User: The target is a DUF1653 domain-containing protein from Actinomycetes.

Target sequence: MAIQSGAQGTEQVHSTSGAEQLPFRLGVYEHFTGNQYQVDGFGRLVFGDGEQENVGEQVVVYHALFTSPRYGEQAVWIRPVDNFTEEIVIDGRTVQRFRYVGEHPSDE

Starting antibody Fv: VH: QVQLQESGPGLVKPSQTLSLTCSFSGFSNTYEDFNWGWIRQPSGKGLEWLAYIDSSGYTLYNPSLKSRLTISKDTSKNQVSLKITSVTAADTAVYFCARQAGNRFAYWGQGTLVTVSS VL: DIQMTQSTSSLSASVGDRVTITCRASQRIRRFLAWYQQKPGKAVKLLIYYASRLQSGVPSRFSGSGSGTDYTLTISSLQQEDFATYFCQQDNIAPWTFGQGTKLEIK

Computed backbone of the complex, before any changes:
Amino acid sequence: MAIQSGAQGTEQVHSTSGAEQLPFRLGVYEHFTGNQYQVDGFGRLVFGDGEQENVGEQVVVYHALFTSPRYGEQAVWIRPVDNFTEEIVIDGRTVQRFRYVGEHPSDE
Amino acid sequence: QVQLQESGPGLVKPSQTLSLTCSFSGFSNTYEDFNWGWIRQPSGKGLEWLAYIDSSGYTLYNPSLKSRLTISKDTSKNQVSLKITSVTAADTAVYFCARQAGNRFAYWGQGTLVTVSS
Amino acid sequence: DIQMTQSTSSLSASVGDRVTITCRASQRIRRFLAWYQQKPGKAVKLLIYYASRLQSGVPSRFSGSGSGTDYTLTISSLQQEDFATYFCQQDNIAPWTFGQGTKLEIK
Repeated sequence: MAIQSGAQGTEQVHSTSGAEQLPFRLGVYEHFTGNQYQVDGFGRLVFGDGEQENVGEQVVVYHALFTSPRYGEQAVWIRPVDNFTEEIVIDGRTVQRFRYVGEHPSDE
Repeated sequence: QVQLQESGPGLVKPSQTLSLTCSFSGFSNTYEDFNWGWIRQPSGKGLEWLAYIDSSGYTLYNPSLKSRLTISKDTSKNQVSLKITSVTAADTAVYFCARQAGNRFAYWGQGTLVTVSS
Repeated sequence: DIQMTQSTSSLSASVGDRVTITCRASQRIRRFLAWYQQKPGKAVKLLIYYASRLQSGVPSRFSGSGSGTDYTLTISSLQQEDFATYFCQQDNIAPWTFGQGTKLEIK
């Protein structure tokens, strides 16, 4: 489907809710460096270009589940979905950049 | 397989500067640098975190050693270094380097004993 | 600073036993609690992180639990290679601090 969003904005009108429409499930993911993050949601990168708004790639919004010495508590990050979900080679092995590890345990 | 090895002087006299190097091998990661830390353990005692350095070179130190610590890294040599100035007998310990995952210590070296004695 | 207390400094047990080691933080640490195993002459090994998540390559007989200030490490069926000293560590707020250790000895 051509991002026929131009024609009807059909991607926008698929305001159907539910996990089936998400690029991947929400929850806790482990980055290959061992840091853990909560995936909070998805969006699209949008930027202005002279006389029009440009819609870019789909992004994931996530936050750290640890206190970063540099960035503080619960630092919020965004990156492209394709980059988040790709496989990479670390220590001679192919691993997921982010590996699903479950739902966030309740704090007590 | 990630492997870390500490290298140090073994014996240091009081008031001198203790210099330690951590060499790491067994991986080829060209995408991102990792976080690194130093921990020490006096004989028969608990573990004490000393220093942290992240992929960008941001550093954090245990305030209990105040300004005596300096951590640095040399990415081209796969090395992380620690200096402790003005050492005393209280600095006698086994010193460990570690690759950090978040704030925890995922991979440790085997440790190197440093004795501070006249 | 957050103080970590392991109330038991040593434990004696036999192969096959179920062993529980406890750790208490002086304030809430939001499950940012790791467990380590130390044997003489060997690198320290991370076992458990975020209170209950098993580090890759660690046998499933190890498990962790707890929340708030109270945390436990359990070894469900002790093996010969499990005799070691075990440390907890909070990794919530720097300075990151360790418990004093619990030495697990063969009975």

Advisor: Every structure and binding outcome here is a prediction, with no measurement behind it.

User: Number each chain sequentially, with H: for heavy, L: for light and no prefix for the target. Determine whether binding rises after L:Y50L/L:W96A.

Advisor: No, predicted binding falls sharply. L:W96 originally rests against P69, while L:Y50 grazes P105 and D107. The variant cannot be placed reliably, so its contacts are unknown. Losing aromatic surface may hurt, but neither change is isolated.

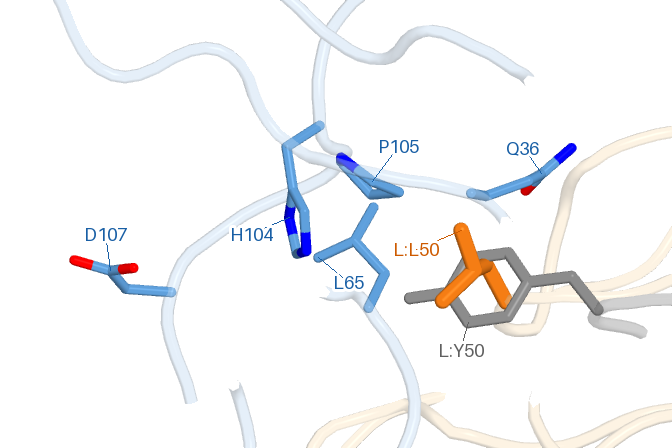
L:Y50L near Q36, P105 and D107, with the old side chain gray, the new one orange and target residues blue. In every panel, a dashed line is a polar contact in that particular model; the text goes by what most predictions agree on, which may be fewer bonds.

User: Is binding diminished in the H:Y52P/H:S56R/H:R104G variant?

Advisor: Yes, greatly, by prediction. Beforehand, H:Y52 lies against P69, H:S56 hydrogen-bonds to R70, and H:R104 bonds to the G34 backbone. No dependable pose emerges afterward. An arginine facing R70 could repel it, and proline or glycine could unsettle the loops.

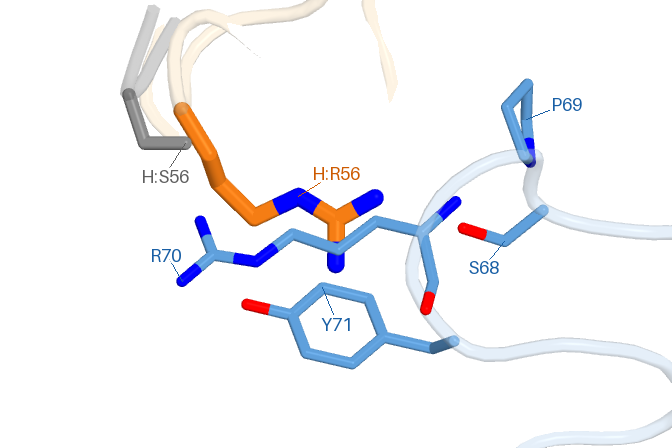
H:S56R, overlaid on the earlier pose, near P69, R70 and Y71.

User: Does H:A101F improve complementarity at the interface?

Advisor: Yes, modelled binding improves. In CDR-H3, alanine contacts G34, whereas phenylalanine settles against T33, probably covering more of that loop. H:R104 gains a bond to the T33 backbone and L:R53 a salt bridge with E30, though some packing on P69 is lost. This becomes the working design.

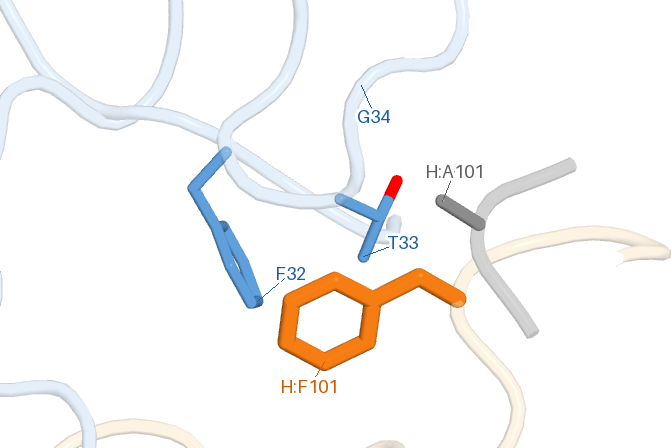
H:A101F beside F32, T33 and G34.

User: Were the binder to carry H:S56E, how would it fare?

Advisor: It is predicted to be on par with the working design. The hydrogen bond to R70 becomes a salt bridge, and glutamate also bonds to Y71. The cost of stripping water from these charges may cancel the benefit. Serine stays.

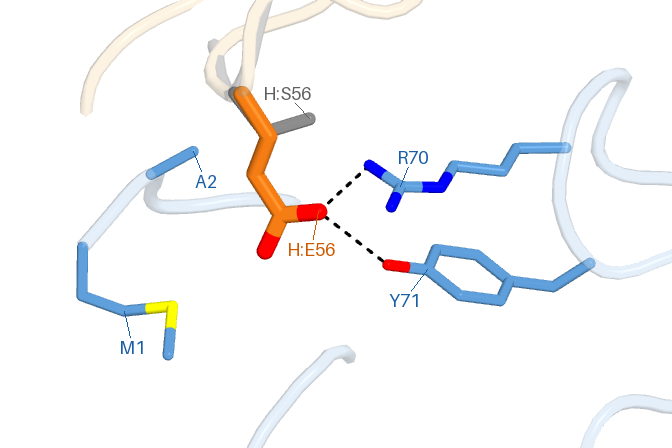
H:S56E beside R70 and Y71.

User: Compare H:Y31S/H:Y58N/L:N92S with the working design: which binds more tightly?

Advisor: The working design, by a wide predicted margin. Its H:Y31 leans on I88, H:Y58 lies along R70, and L:N92 skims T67. The variant has no trustworthy pose, perhaps because small polar side chains cannot replace the rings' packing.

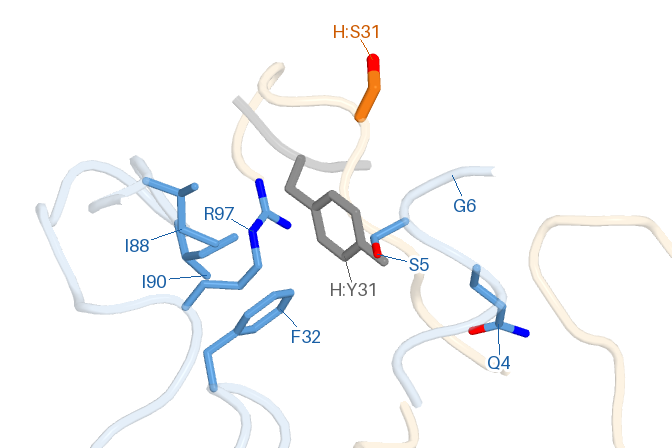
H:Y31S near F32, I88 and I90.

User: I'm worried H:T30W/H:R104Y/L:R31S might wreck binding. Should I be?

Advisor: Yes, in that binding is predicted to worsen. H:T30 brushes V89, but tryptophan finds no lasting partner. H:R104 bonds to N35 and the T33 backbone, while tyrosine bonds to the G34 backbone. L:R31S keeps contact with D107 but leaves E108. The binder also shifts, losing packing on I90 and D91, which may explain the decline.

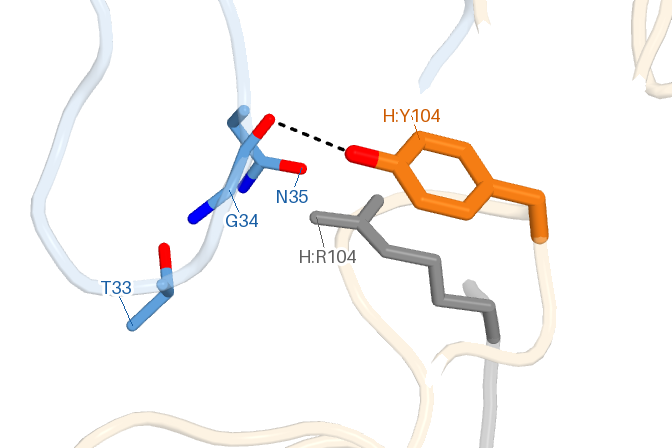
H:R104Y beside T33, G34 and N35.

User: Determine whether binding rises after H:Y58L/H:G102S/L:Y49R.

Advisor: No, computed binding drops steeply. H:L58 still meets R70, and H:S102, like the glycine, makes only glancing contact. In the framework, L:R49 keeps tyrosine's contact with G34 and pairs with E30, but sits near the target's positive R99. L:R53 also lets go of Q36. Repulsion may contribute, though this step cannot separate the causes.

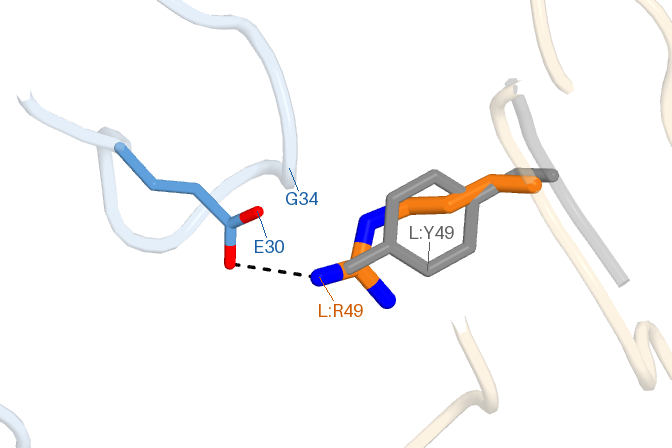
L:Y49R beside E30 and G34.

User: Is binding diminished with L:Y50Q/L:W96I?

Advisor: Yes, it is predicted to be much weaker. L:Y50Q swaps faint contacts at S106 and D107 for faint ones at Q36, L65 and F66. Isoleucine loses tryptophan's hold on P69, and the pose moves, shedding packing on F32 and D91. As in the first step, one or both rings appear important.

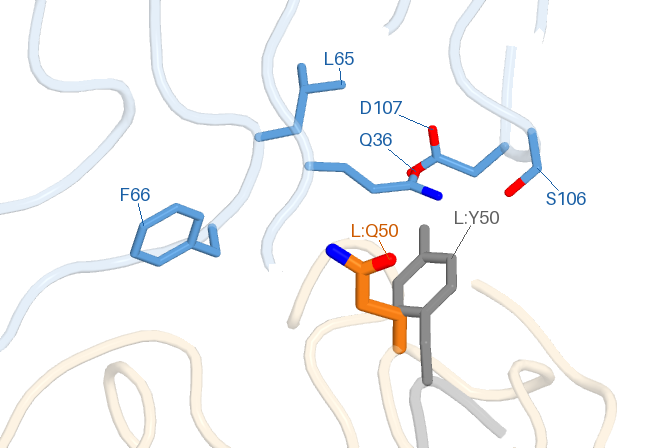
L:Y50Q among Q36, F66, S106 and D107.

User: Does H:D33L/H:Y58W improve the fit to the target?

Advisor: Yes, predicted binding improves. In CDR-H1, aspartate hardly reaches S5, whereas leucine nestles against F32, a natural hydrophobic partner. In CDR-H2, tryptophan spans P69 and R70, where tyrosine meets only R70. Nearby residues gain contacts with T33, V89 and I90, although H:R104 loses its bonds to T33 and N35. Both changes enter the working design, their shares unresolved by this step.

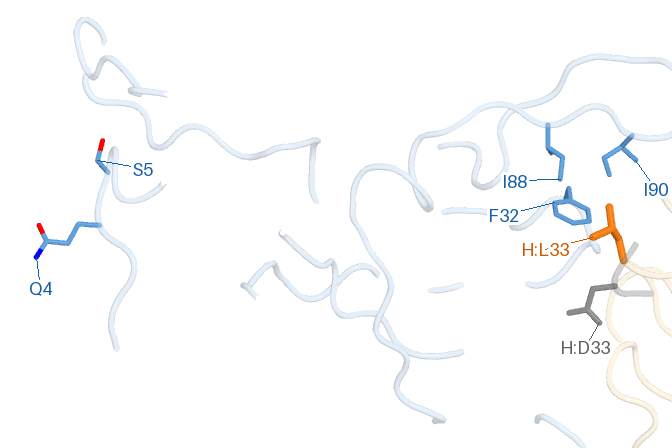
H:D33L near S5, F32 and I90.

User: How would the binder fare with H:F101S?

Advisor: It is expected to bind less well than the working design. The ring covers T33 and G34, while serine only grazes T33, and H:V2 loses D91. This supports a need for bulk here, so phenylalanine stays.

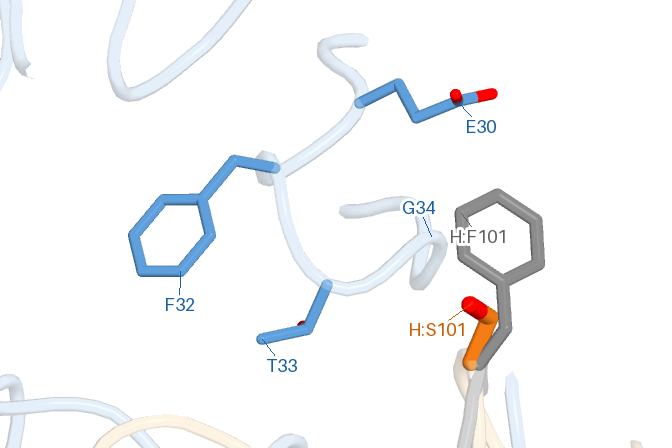
H:F101S near F32, T33 and G34.

User: Which binds more tightly, H:L33D/H:F101A or the working design?

Advisor: The working design, according to the prediction. Aspartate keeps leucine's contact with F32, though a charge presumably suits that ring less well. Alanine merely skims T33 and N35 instead of covering T33 and G34, and H:G102 loses its backbone hydrogen bond with T33. Removing phenylalanine alone might account for the decline.

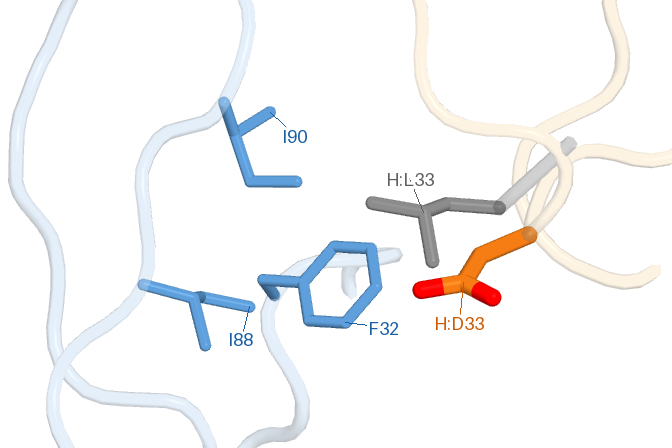
H:L33D beside F32, I88 and I90.

User: Should I worry that H:S56E/H:Q100S/L:R53T might wreck binding?

Advisor: No, it is predicted to enhance it. H:E56 again turns a hydrogen bond with R70 into a salt bridge. H:Q100S leaves a marginal contact with T33 as it is, and L:R53T gives up bonds to Q36 and S106. Elsewhere, H:L60 gains packing on P69, L:Y49 on E30, and the L:G68 backbone bonds to E108. Since H:S56E alone is neutral in an earlier design, the benefit may come from its companions or the combination. All three join the working design.

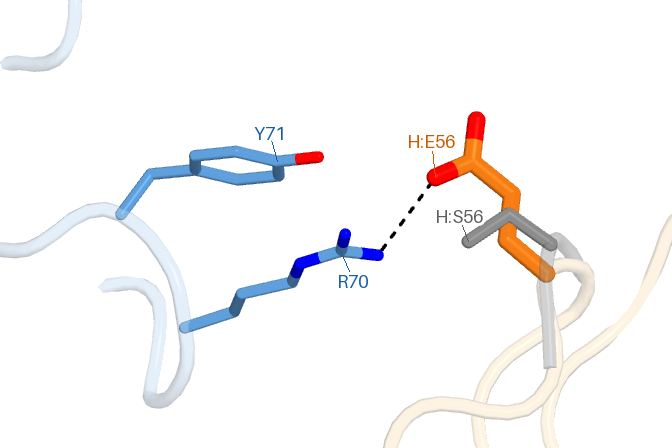
H:S56E with R70 and Y71.

User: Determine whether binding rises after H:F27Y/L:S56H.

Advisor: No, predicted binding stays flat. Either ring at H:27 sits against D91 and G92. Histidine packs against and hydrogen-bonds to R93, which serine scarcely reaches. The contacts do not explain why this brings no gain, and neither change is kept.

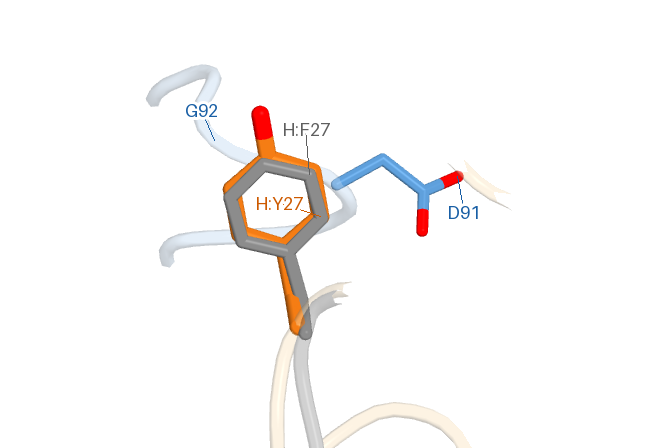
H:F27Y beside D91 and G92.

User: Is binding diminished in the H:W58Y variant?

Advisor: No, modelled binding is undiminished. Tyrosine covers P69 and R70 as tryptophan does, adding a bond to the P69 backbone. H:E56 gains a bond to Y71, while H:D54 loses its salt bridge with R70. Tryptophan stays, but the tie suggests that H:D33L supplies much of their earlier joint gain, allowing for the altered background.

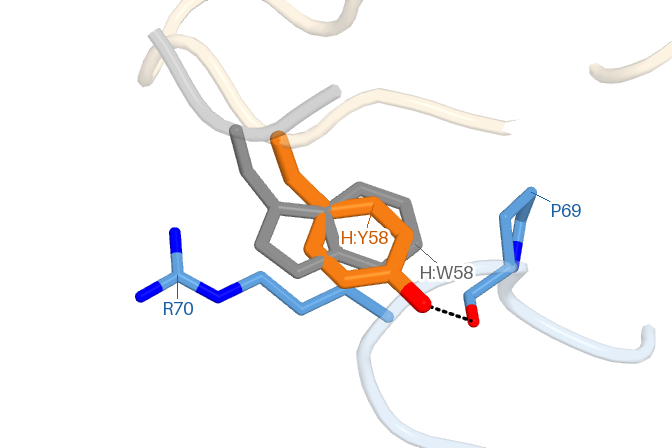
H:W58Y beside P69 and R70.

User: Does H:N29T/H:Y52D/H:D54R improve complementarity?

Advisor: No, predicted binding worsens greatly. H:N29T loses a faint touch on V89, and H:Y52D removes the ring from P69. H:D54R trades a salt bridge with R70 for packing on P69. The pairing of H:E56 with R70 also breaks, as do links to T67 and E108. Disrupted packing and charge pairing around P69 and R70 are plausible causes, and the working design stands.

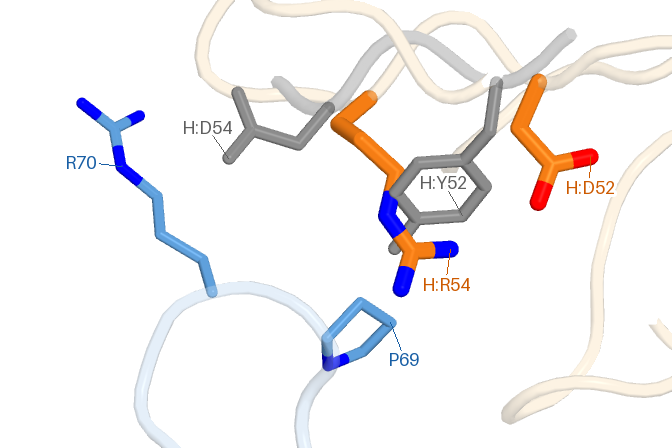
H:D54R and H:Y52D beside P69 and R70.

User: Which design is best overall?

Advisor: The one carrying H:D33L/H:S56E/H:Y58W/H:Q100S/H:A101F/L:R53T. It is predicted to bind far better than the start, with a confidently modelled interface.

Its sequence: VH: QVQLQESGPGLVKPSQTLSLTCSFSGFSNTYELFNWGWIRQPSGKGLEWLAYIDSEGWTLYNPSLKSRLTISKDTSKNQVSLKITSVTAADTAVYFCARSFGNRFAYWGQGTLVTVSS VL: DIQMTQSTSSLSASVGDRVTITCRASQRIRRFLAWYQQKPGKAVKLLIYYASTLQSGVPSRFSGSGSGTDYTLTISSLQQEDFATYFCQQDNIAPWTFGQGTKLEIK

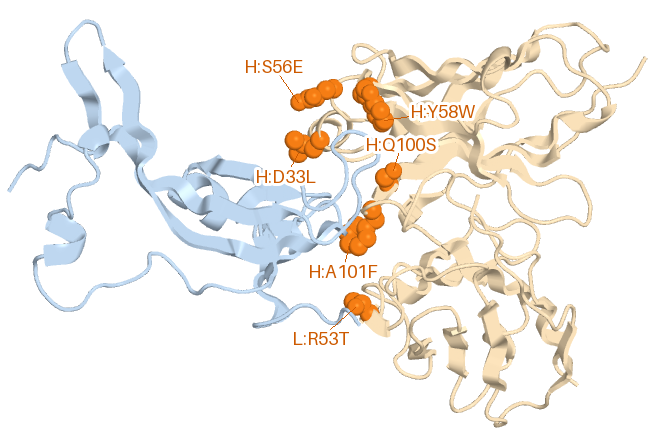
The whole final complex, with the target pale blue, the binder pale orange and side chains that differ from the start as orange spheres.

User: What does this target want from a binder?

Advisor: The predictions favor hydrophobic cover over F32, T33 and G34. Phenylalanine at H:101 has the clearest support, beating both alanine and serine, while the case for leucine at H:33 is indirect.

Around P69 and R70, they favor aromatics at H:52, H:58 and L:96, with tyrosine or tryptophan serving equally at H:58. Acidic H:D54 and H:E56 complement R70, although the glutamate brings no gain alone. At the edges, either phenylalanine or tyrosine at H:27 meets D91, H:R99 pairs with that same aspartate, and L:Y49 and L:Y50 bond to E30 and D107, respectively.

The predictions discourage replacing interface rings with smaller side chains or placing arginine near the target's R70 or R99, though most of those warnings come from combined changes. An extra hydrogen bond or salt bridge does not by itself ensure better predicted binding.